Mutating an antibody Fv against cytochrome c oxidase subunit VIb

The starting design is an antibody Fv modelled against subunit VIb of cytochrome c oxidase from Dimargaritaceae.

Target sequence: MASNASTEAFPKALNRAERKVCWKARDDLFACLDTQQKPTDDLHHVPAGCAQVYKVYESQCPPAWTDYFIKRRALEIKKAKQLEMMKRLPGNES

Starting design: VH: EVQLVESGGGLVQPGGSLRLSCAASGFTISSYNMSWVRQAPGKGLEWVATIRKVFGTTYYLDSVKGRFTISRDSSKNTLYLQMNSLRAEDTAVYYCAPLGIDDFGYWGQGTLVTVSS VL: DIQMTQSPSSLSASVGDRVTITCKASQNVYPFLAWYQQKPGKAPKTLIYLASNLQTGVPSRFSGSGSGTDFTLTISSLQPEDFATYFCLQIYTKQITFGQGTKVEIK

Predicted complex (target, then binder):
Amino acid sequence: MASNASTEAFPKALNRAERKVCWKARDDLFACLDTQQKPTDDLHHVPAGCAQVYKVYESQCPPAWTDYFIKRRALEIKKAKQLEMMKRLPGNES
Amino acid sequence: EVQLVESGGGLVQPGGSLRLSCAASGFTISSYNMSWVRQAPGKGLEWVATIRKVFGTTYYLDSVKGRFTISRDSSKNTLYLQMNSLRAEDTAVYYCAPLGIDDFGYWGQGTLVTVSS
Amino acid sequence: DIQMTQSPSSLSASVGDRVTITCKASQNVYPFLAWYQQKPGKAPKTLIYLASNLQTGVPSRFSGSGSGTDFTLTISSLQPEDFATYFCLQIYTKQITFGQGTKVEIK
């Protein structure tokens, strides 16, 4: 439908429905990765049990977003590990 | 200490083939989206092909699709571009680079491909 | 394809001048845009990634900004070593595209 595109700052590659599909595929991938026994920030490896979910994710999202969401998850995991380490430092419970 | 070294360029006749190599050191190429970018003499930059990290999904510039093949060999930490059915308009310096959100600013020095009778 | 249009095509400026280069995308690519510098006879190098982030080792006089389709590279105080051609690049889509370049000449 002819919308007034000059007033919107959103990307044209994905509409609202397509964004929901991409986000669902992202969430499914991350749920799969969370079930692995060792959470990883390894950007070049996807466990075999999550390979199909990753392929769907890669197909449903713009390439930049697929990389961005994974990078952001890795940073959040790293940040959570650092916070956990700080709670365990000597004198933490004093 | 990151280094990318392209090789395999040269003079070739129209319809010929060349295989370019890009040897990487200081990082693992399969951990990044790796691309070939070309620059015709006196012209701007043109993206040619990408091989994505993880499963190696490939994308190509439309004008090279079906003629060029990007690949990598993780054991040699080397990126390749197989160029078939070369045309005069493929004449350029070819660079390899990790283009993506994880771009750390290192390109190779380039290798010249000249397609001429 | 997303078309990237840079302006100006070239400019001349004096040392110490503030220089602004713009890049317009035919579609919203924010923030998936980078700026590259290329000196004659050399490979390009990254200045700015993800629209506004300064690459390691790049002087702080370089900055990037923008949103939607309109992006700007700014050199706050031009130095003699900044003589180069500058390119923008979008990496949002499968078909990666560069702007045509802006040549900066030092007076």
């Amino acid at each position: 439908m002819a919308s007034n595109a000059s007033t919107e700052a959103f990307p044209k590659a994905l509409n609202r429905a397509e964004r929901k599909v991409c986000w669902k595929a992202r969430d499914d991938l991350f749920a799969c990765l969370d079930t692995q026994q060792k959470p990883t920030d390894d950007l070049h490896h996807v466990p075999a049990g999550c390979a199909q979910v990753y392929k769907v994710y890669e197909s449903q999202c713009p390439p930049a977003w697929t990389d961005y969401f994974i990078k952001r998850r890795a940073l959040e995991i790293k940040k959570a590990k650092q916070l956990e380490m700080m709670k365990r430092l000597p004198g933490n419970e004093s | 200490e990151v280094q990318l070294v392209e090789s395999g360029g040269g003079l070739v006749q129209p319809g010929g083939s060349l295989r370019l190599s890009c040897a990487a050191s200081g990082f693992t190429i399969s951990s990044y989206n790796m691309s070939w970018v070309r620059q015709a003499p006196g012209k701007g930059l043109e993206w040619v092909a990408t091989i994505r990290k993880v499963f190696g999904t490939t994308y190509y510039l439309d004008s090279v699709k079906g003629r060029f093949t990007i690949s990598r060999d993780s054991s040699k930490n080397t990126l390749y571009l197989q160029m078939n059915s070369l045309r005069a308009e493929d004449t350029a310096v070819y660079y390899c680079a990790p283009l993506g959100i994880d771009d750390f600013g290192y390109w190779g020095q380039g290798t010249l491909v000249t397609v001429s009778s | 394809d997303i078309q990237m249009t840079q302006s100006p095509s070239s400019l001349s400026a004096s040392v110490g001048d503030r220089v602004t280069i713009t890049c317009k995308a035919s579609q919203n690519v924010y923030p998936f845009l980078a700026w590259y510098q290329q000196k004659p006879g050399k490979a390009p190098k990254t200045l700015i990634y993800l629209a506004s982030n300064l690459q390691t080792g790049v002087p702080s006089r370089f900055s990037g900004s923008g949103s939607g389709t309109d992006f700007t590279l700014t050199i706050s105080s031009l130095q003699p070593e900044d003589f180069a051609t500058y390119f923008c690049l979008q990496i949002y889509t499968k078909q990666i595209t560069f702007g045509q370049g802006t040549k900066v000449e030092i007076k």

Every structure here is computed, and every gain, loss or tie is an estimate rather than a measurement. H: and L: mark the binder's heavy and light chains, and unprefixed residues are the target's. Numbering is sequential along each chain.

CDR-H2 lies against the target's Val46 loop and its helix at Tyr54, Lys55 and Glu58. CDR-H3 and CDR-L1 cover the helix running from Pro63 to Lys71, while CDR-L3 touches Ala13, Pro62 and Trp65. Each step mutates the baseline, meaning the best design so far.

Is predicted binding diminished with valine in place of L:Ile91? No, it is about the same, and the baseline stays. Either side chain in this CDR-L3 position only grazes Ala64, so one methyl group probably matters little. Nearby, H:Ile101 trades Lys71 for Ala64, and L:Tyr92 gains a backbone hydrogen bond to Ala64.

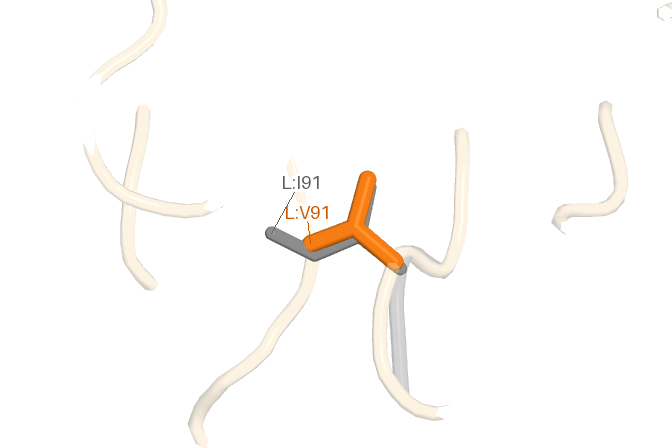
Valine in place of L:Ile91, with no target residue near enough to draw; close-ups show old side chains in gray, new ones in orange and target residues in blue. Each close-up shows one of several predicted models, with close polar atoms joined by dashes; only those that persist from model to model count as bonds in the text.

Where does a variant with lysine in place of H:Arg52 and tryptophan in place of L:Tyr92 land relative to the baseline? Far below it in the prediction, with no reliable placement on the target. In CDR-H2, the arginine bridges Glu58 and Asp67, hydrogen-bonds to Thr66 and rests on Pro63, while the tyrosine lies against Ala13, Pro62 and Trp65. Lysine keeps the charge but may not span that network, though the two mutations cannot be judged separately.

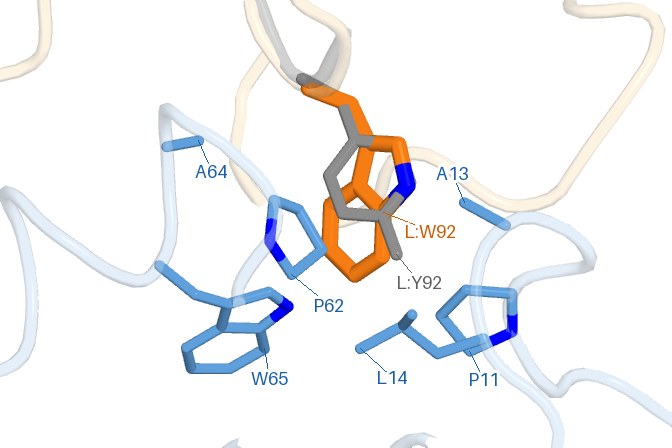
Tryptophan in place of L:Tyr92, laid onto the earlier design's pose, near Ala13, Pro62 and Trp65.

With aspartate in place of H:Asn33 and leucine in place of L:Phe32, would binding suffer? Yes, it is predicted to suffer badly, and the model cannot dock the variant with confidence. The CDR-H1 asparagine hydrogen-bonds to Asp67, which an aspartate would probably repel. The CDR-L1 phenylalanine covers Ala64, Trp65 and Tyr68, a patch that leucine may fill less well. Either could be responsible.

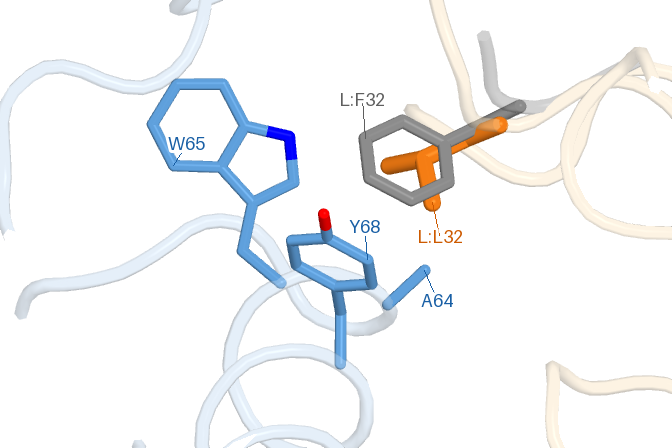
Leucine in place of L:Phe32, with Ala64, Trp65 and Tyr68.

True or false: tyrosine in place of L:Phe32, with isoleucine in place of L:Lys94, would cost some binding. True; the computed loss is large, and no trustworthy pose emerges. Tyrosine adds a hydroxyl to a ring facing a mostly nonpolar patch, and isoleucine replaces a flexible, charged CDR-L3 side chain resting on Pro63. Which matters more is unknown.

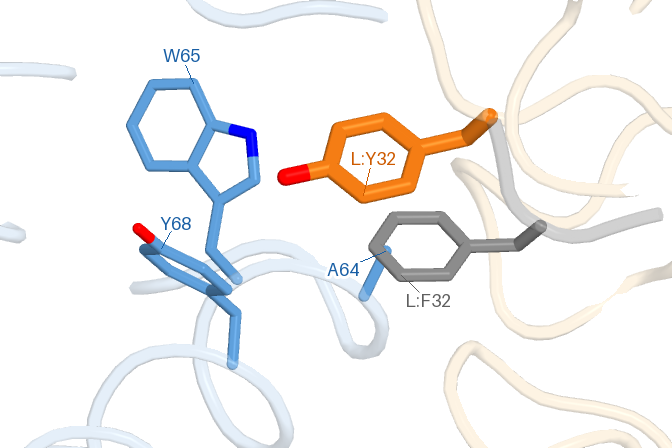
Tyrosine in place of L:Phe32, with Ala64, Trp65 and Tyr68.

Could you tell me whether glutamate in place of H:Lys53 is likely to hurt the interaction? Yes, it likely hurts a great deal, and the modelled pose becomes uncertain. This CDR-H2 lysine only brushes Leu43 and Asp67, so lost packing explains little. More plausibly, reversing the charge sets up repulsion with Asp67.

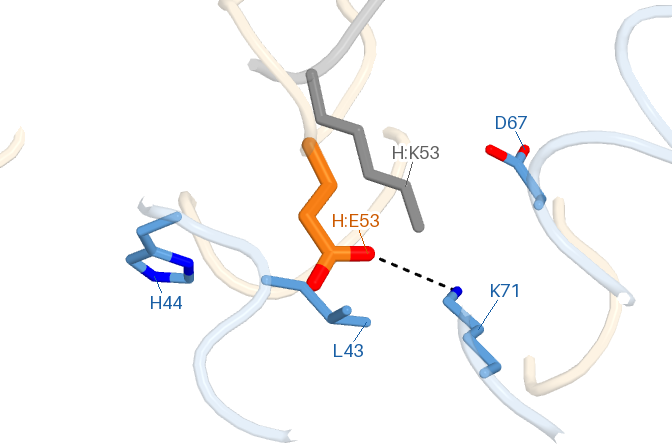
Glutamate in place of H:Lys53, with Leu43, His44, Asp67 and Lys71.

Is predicted binding diminished with leucine in place of H:Phe55? No, it is enhanced, and this variant becomes the baseline. The phenylalanine touches Val46, Ala51, Tyr54 and Lys55, whereas leucine keeps only Tyr54 and Lys55. Fewer contacts do not explain a gain, but the smaller hydrophobic side chain may sit more comfortably against the helix.

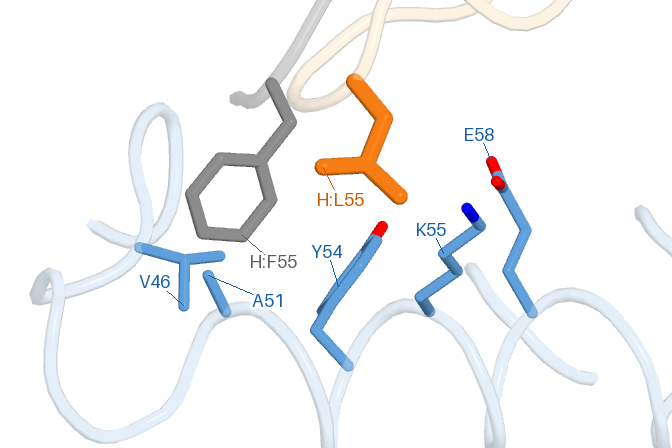
Leucine in place of H:Phe55, with Val46, Ala51, Tyr54 and Lys55.

Where does a variant with isoleucine in place of H:Val54 and phenylalanine in place of L:Gln95 land? Above the baseline in predicted binding, so both mutations carry forward. The longer isoleucine keeps Val46 and Tyr54 and also reaches His44. In CDR-L3, phenylalanine meets Pro11, where glutamine makes no lasting contact. H:Tyr32 also settles against His44, and L:Lys94 moves from Pro63 to Glu8. Added nonpolar contact at either site could account for the gain.

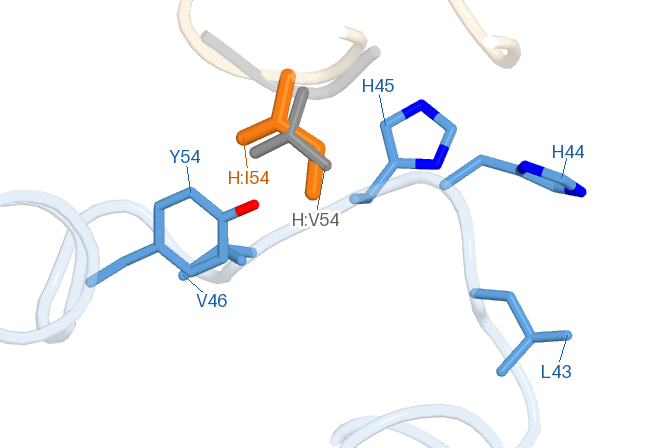
Isoleucine in place of H:Val54, with His44, Val46 and Tyr54.

With tyrosine in place of H:Ser31, arginine in place of L:Lys94 and histidine in place of L:Phe95, would binding suffer? No, it is expected to improve, and all three join the baseline. In CDR-H1, serine touches His44 and makes a backbone hydrogen bond to it; tyrosine instead spreads over His44 and His45, while H:Tyr32 lets go of His44. The lysine bonds to the backbone of Thr7 and Glu8, whereas arginine lies along Phe10 and Pro63 and bonds to the Ser59 backbone. Histidine gives up Pro11 for a hydrogen bond to Glu8. The credit belongs to the set as a whole.

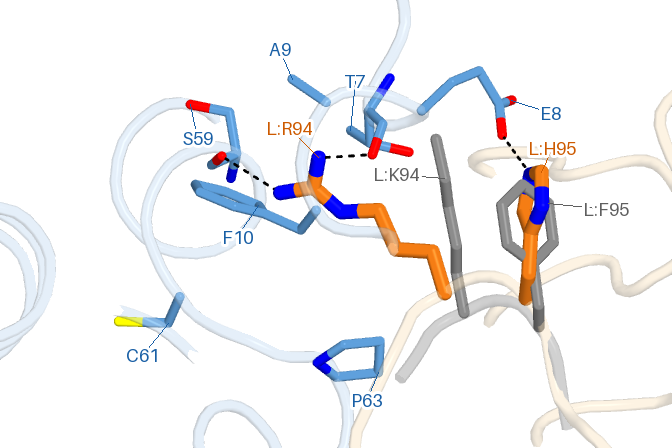
Arginine in place of L:Lys94 and histidine in place of L:Phe95, with Glu8, Phe10, Ser59 and Pro63.

True or false: glutamate in place of H:Tyr31, arginine in place of H:Asn33 and glutamine in place of H:Tyr59 would cost some binding. True, and the predicted drop is steep. Glutamate holds His44 but loses His45. The new arginine touches Pro63 and turns the asparagine's hydrogen bond with Asp67 into a salt bridge, but H:Arg52 loses its own bridge to Asp67, suggesting that the arginines compete. Position H:59 stays marginal, skimming Glu8 instead of Glu58 and Pro63.

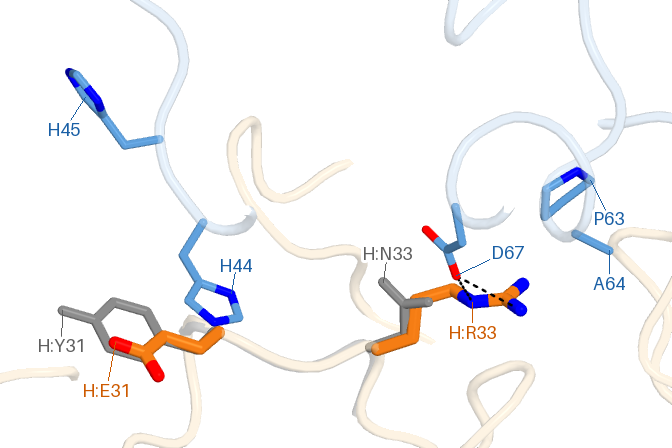
Glutamate in place of H:Tyr31 and arginine in place of H:Asn33, with His44, His45, Pro63 and Asp67.

Are leucine in place of L:Tyr92 and proline in place of L:Ile96 likely to hurt the interaction? No, it probably stays about the same, so the baseline is kept. Leucine retains Ala13 and Pro62, loses Trp65 and adds a backbone hydrogen bond to Ala64, perhaps an even trade. Neither residue at L:96 engages the target steadily. A salt bridge that H:Lys53 makes with Asp67 in the current baseline also disappears.

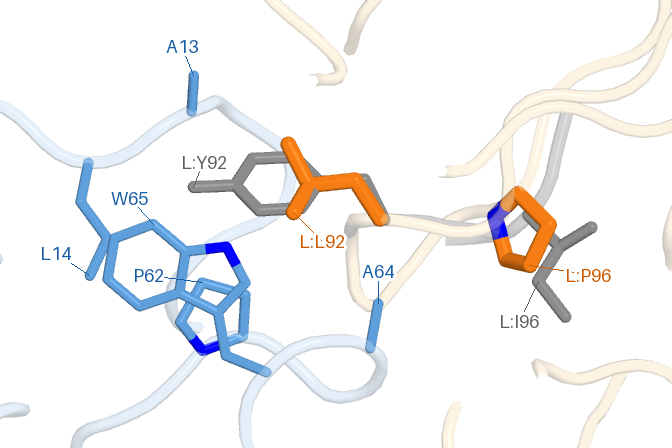
Leucine in place of L:Tyr92 and proline in place of L:Ile96, with Ala13, Pro62, Ala64 and Trp65.

Is predicted binding diminished with aspartate in place of L:Tyr30 and tryptophan in place of L:Tyr92? Yes, it is diminished. The CDR-L1 tyrosine leans on Trp65, while the short, charged aspartate finds no steady partner. Tryptophan preserves the contacts with Ala13, Pro62 and Trp65, and H:Ile101 picks up Lys71. That makes L:30 the likelier cause, although both variants carrying this tryptophan fare poorly.

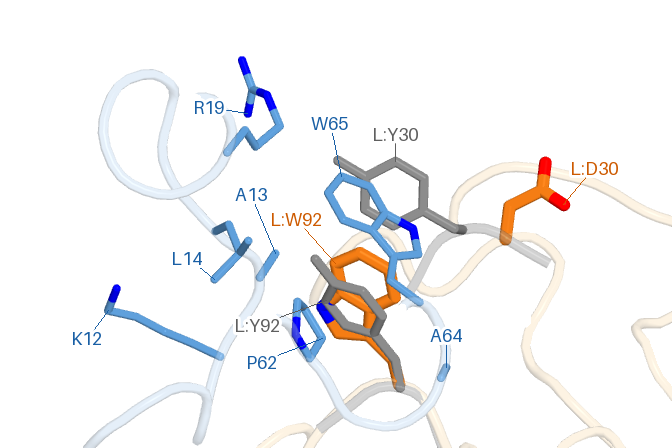
Tryptophan in place of L:Tyr92 and aspartate in place of L:Tyr30, with Ala13, Arg19, Pro62 and Trp65.

Where does a variant with serine in place of H:Tyr31, glycine in place of H:Leu55 and leucine in place of L:Tyr92 land? Far below the baseline, by computation. Serine hydrogen-bonds to His44 but misses His45. Glycine, lacking a side chain, abandons Tyr54 and Lys55, and neighboring H:Ile54 slips off Val46. Leucine again trades Trp65 for the Ala64 backbone. Since that trade is tolerated in the earlier pairing, suspicion falls on the heavy-chain mutations.

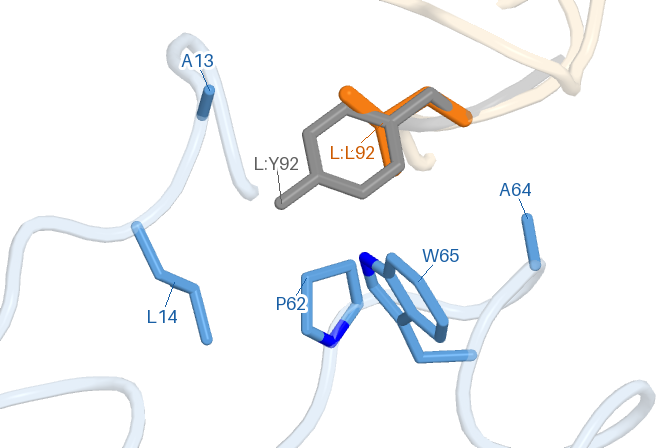
Leucine in place of L:Tyr92, with Ala13, Pro62, Ala64 and Trp65.

With tyrosine in place of L:Ile91, would binding suffer? Yes, the model predicts a large loss. Tyrosine, like isoleucine, hardly reaches Ala64, so the effect looks indirect: H:Ile101 loses Ala64 and L:Tyr30 loses Trp65, though H:Arg52 gains a hydrogen bond to Thr66. Given that valine is tolerated here, the bulky ring may be crowding the surrounding loops.

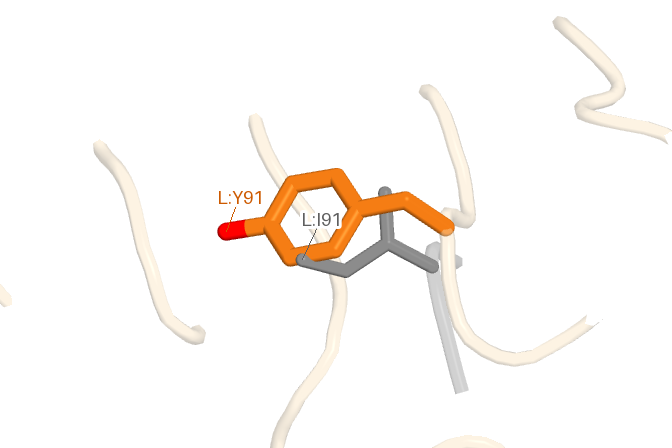
Tyrosine in place of L:Ile91, with no target residue near enough to draw.

True or false: valine in place of H:Ile54, with glutamate in place of H:Leu55, would cost some binding. True; much of the predicted binding is lost. Valine keeps Tyr54 but drops His44 and Val46. Glutamate also keeps Tyr54, yet loses Lys55 instead of pairing with its charge, and the bridge from H:Lys53 to Asp67 goes too. This surface seems to prefer hydrophobic cover.

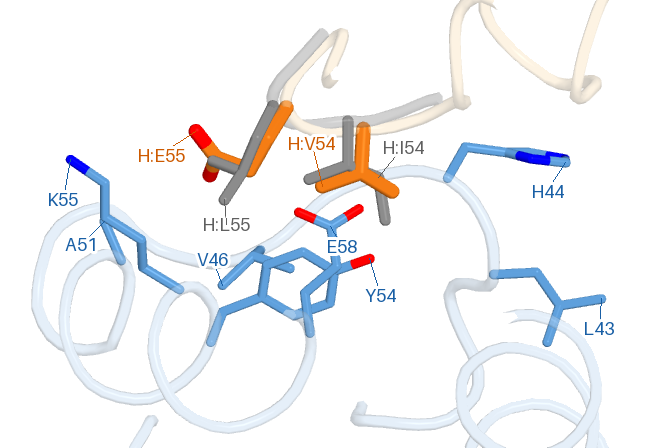
Valine in place of H:Ile54 and glutamate in place of H:Leu55, with His44, Val46, Tyr54 and Lys55.

Could you tell me whether asparagine in place of H:Tyr31 and isoleucine in place of L:Phe32 are likely to hurt? Yes, they likely weaken the interaction. Asparagine keeps His44 without His45, isoleucine keeps Ala64 without Trp65, and H:Lys53 again parts from Asp67. Both smaller side chains cover less than the rings they replace, so either may contribute.

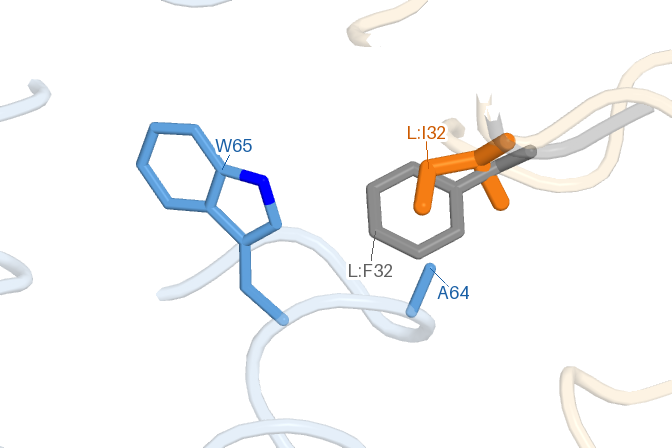
Isoleucine in place of L:Phe32, with Ala64 and Trp65.

Which design is best overall? The baseline set in step eight, which carries H:Tyr31, H:Ile54, H:Leu55, L:Arg94 and L:His95. Its interface is modelled with confidence, and its predicted binding is far better than the starting design's.

Final design: VH: EVQLVESGGGLVQPGGSLRLSCAASGFTISYYNMSWVRQAPGKGLEWVATIRKILGTTYYLDSVKGRFTISRDSSKNTLYLQMNSLRAEDTAVYYCAPLGIDDFGYWGQGTLVTVSS VL: DIQMTQSPSSLSASVGDRVTITCKASQNVYPFLAWYQQKPGKAPKTLIYLASNLQTGVPSRFSGSGSGTDFTLTISSLQPEDFATYFCLQIYTRHITFGQGTKVEIK

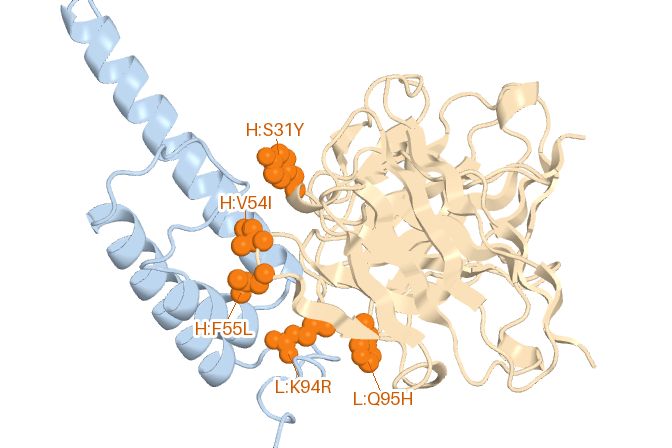
The whole final complex, with the target in pale blue, the binder in pale orange and side chains that differ from the start as orange spheres.

What does this target want from a binder? Around Glu58 and Asp67, the predictions favor positive charge and hydrogen-bond donors: H:Arg52, H:Lys53, H:Asn33 and H:Thr57. H:Ile101 covers the helix at Asp67, and H:Asp102 pairs with Lys71. Over Val46, Tyr54 and Lys55 they favor mid-sized hydrophobic side chains, H:Ile54 and H:Leu55. The best design sets aromatic rings against His44 and His45 (H:Tyr31) and around Trp65 (L:Tyr30, L:Phe32 and L:Tyr92), though leucine appears tolerable at L:92. L:Arg94 and L:His95 add polar links to Ser59 and Glu8.

The predictions argue against glutamate at H:53 and a bulky ring at L:91. Less certainly, because these mutations come in groups, they disfavor aspartate or arginine at H:33, lysine at H:52, glycine or glutamate at H:55, replacing L:Phe32, and shrinking H:Tyr31 or L:Tyr30.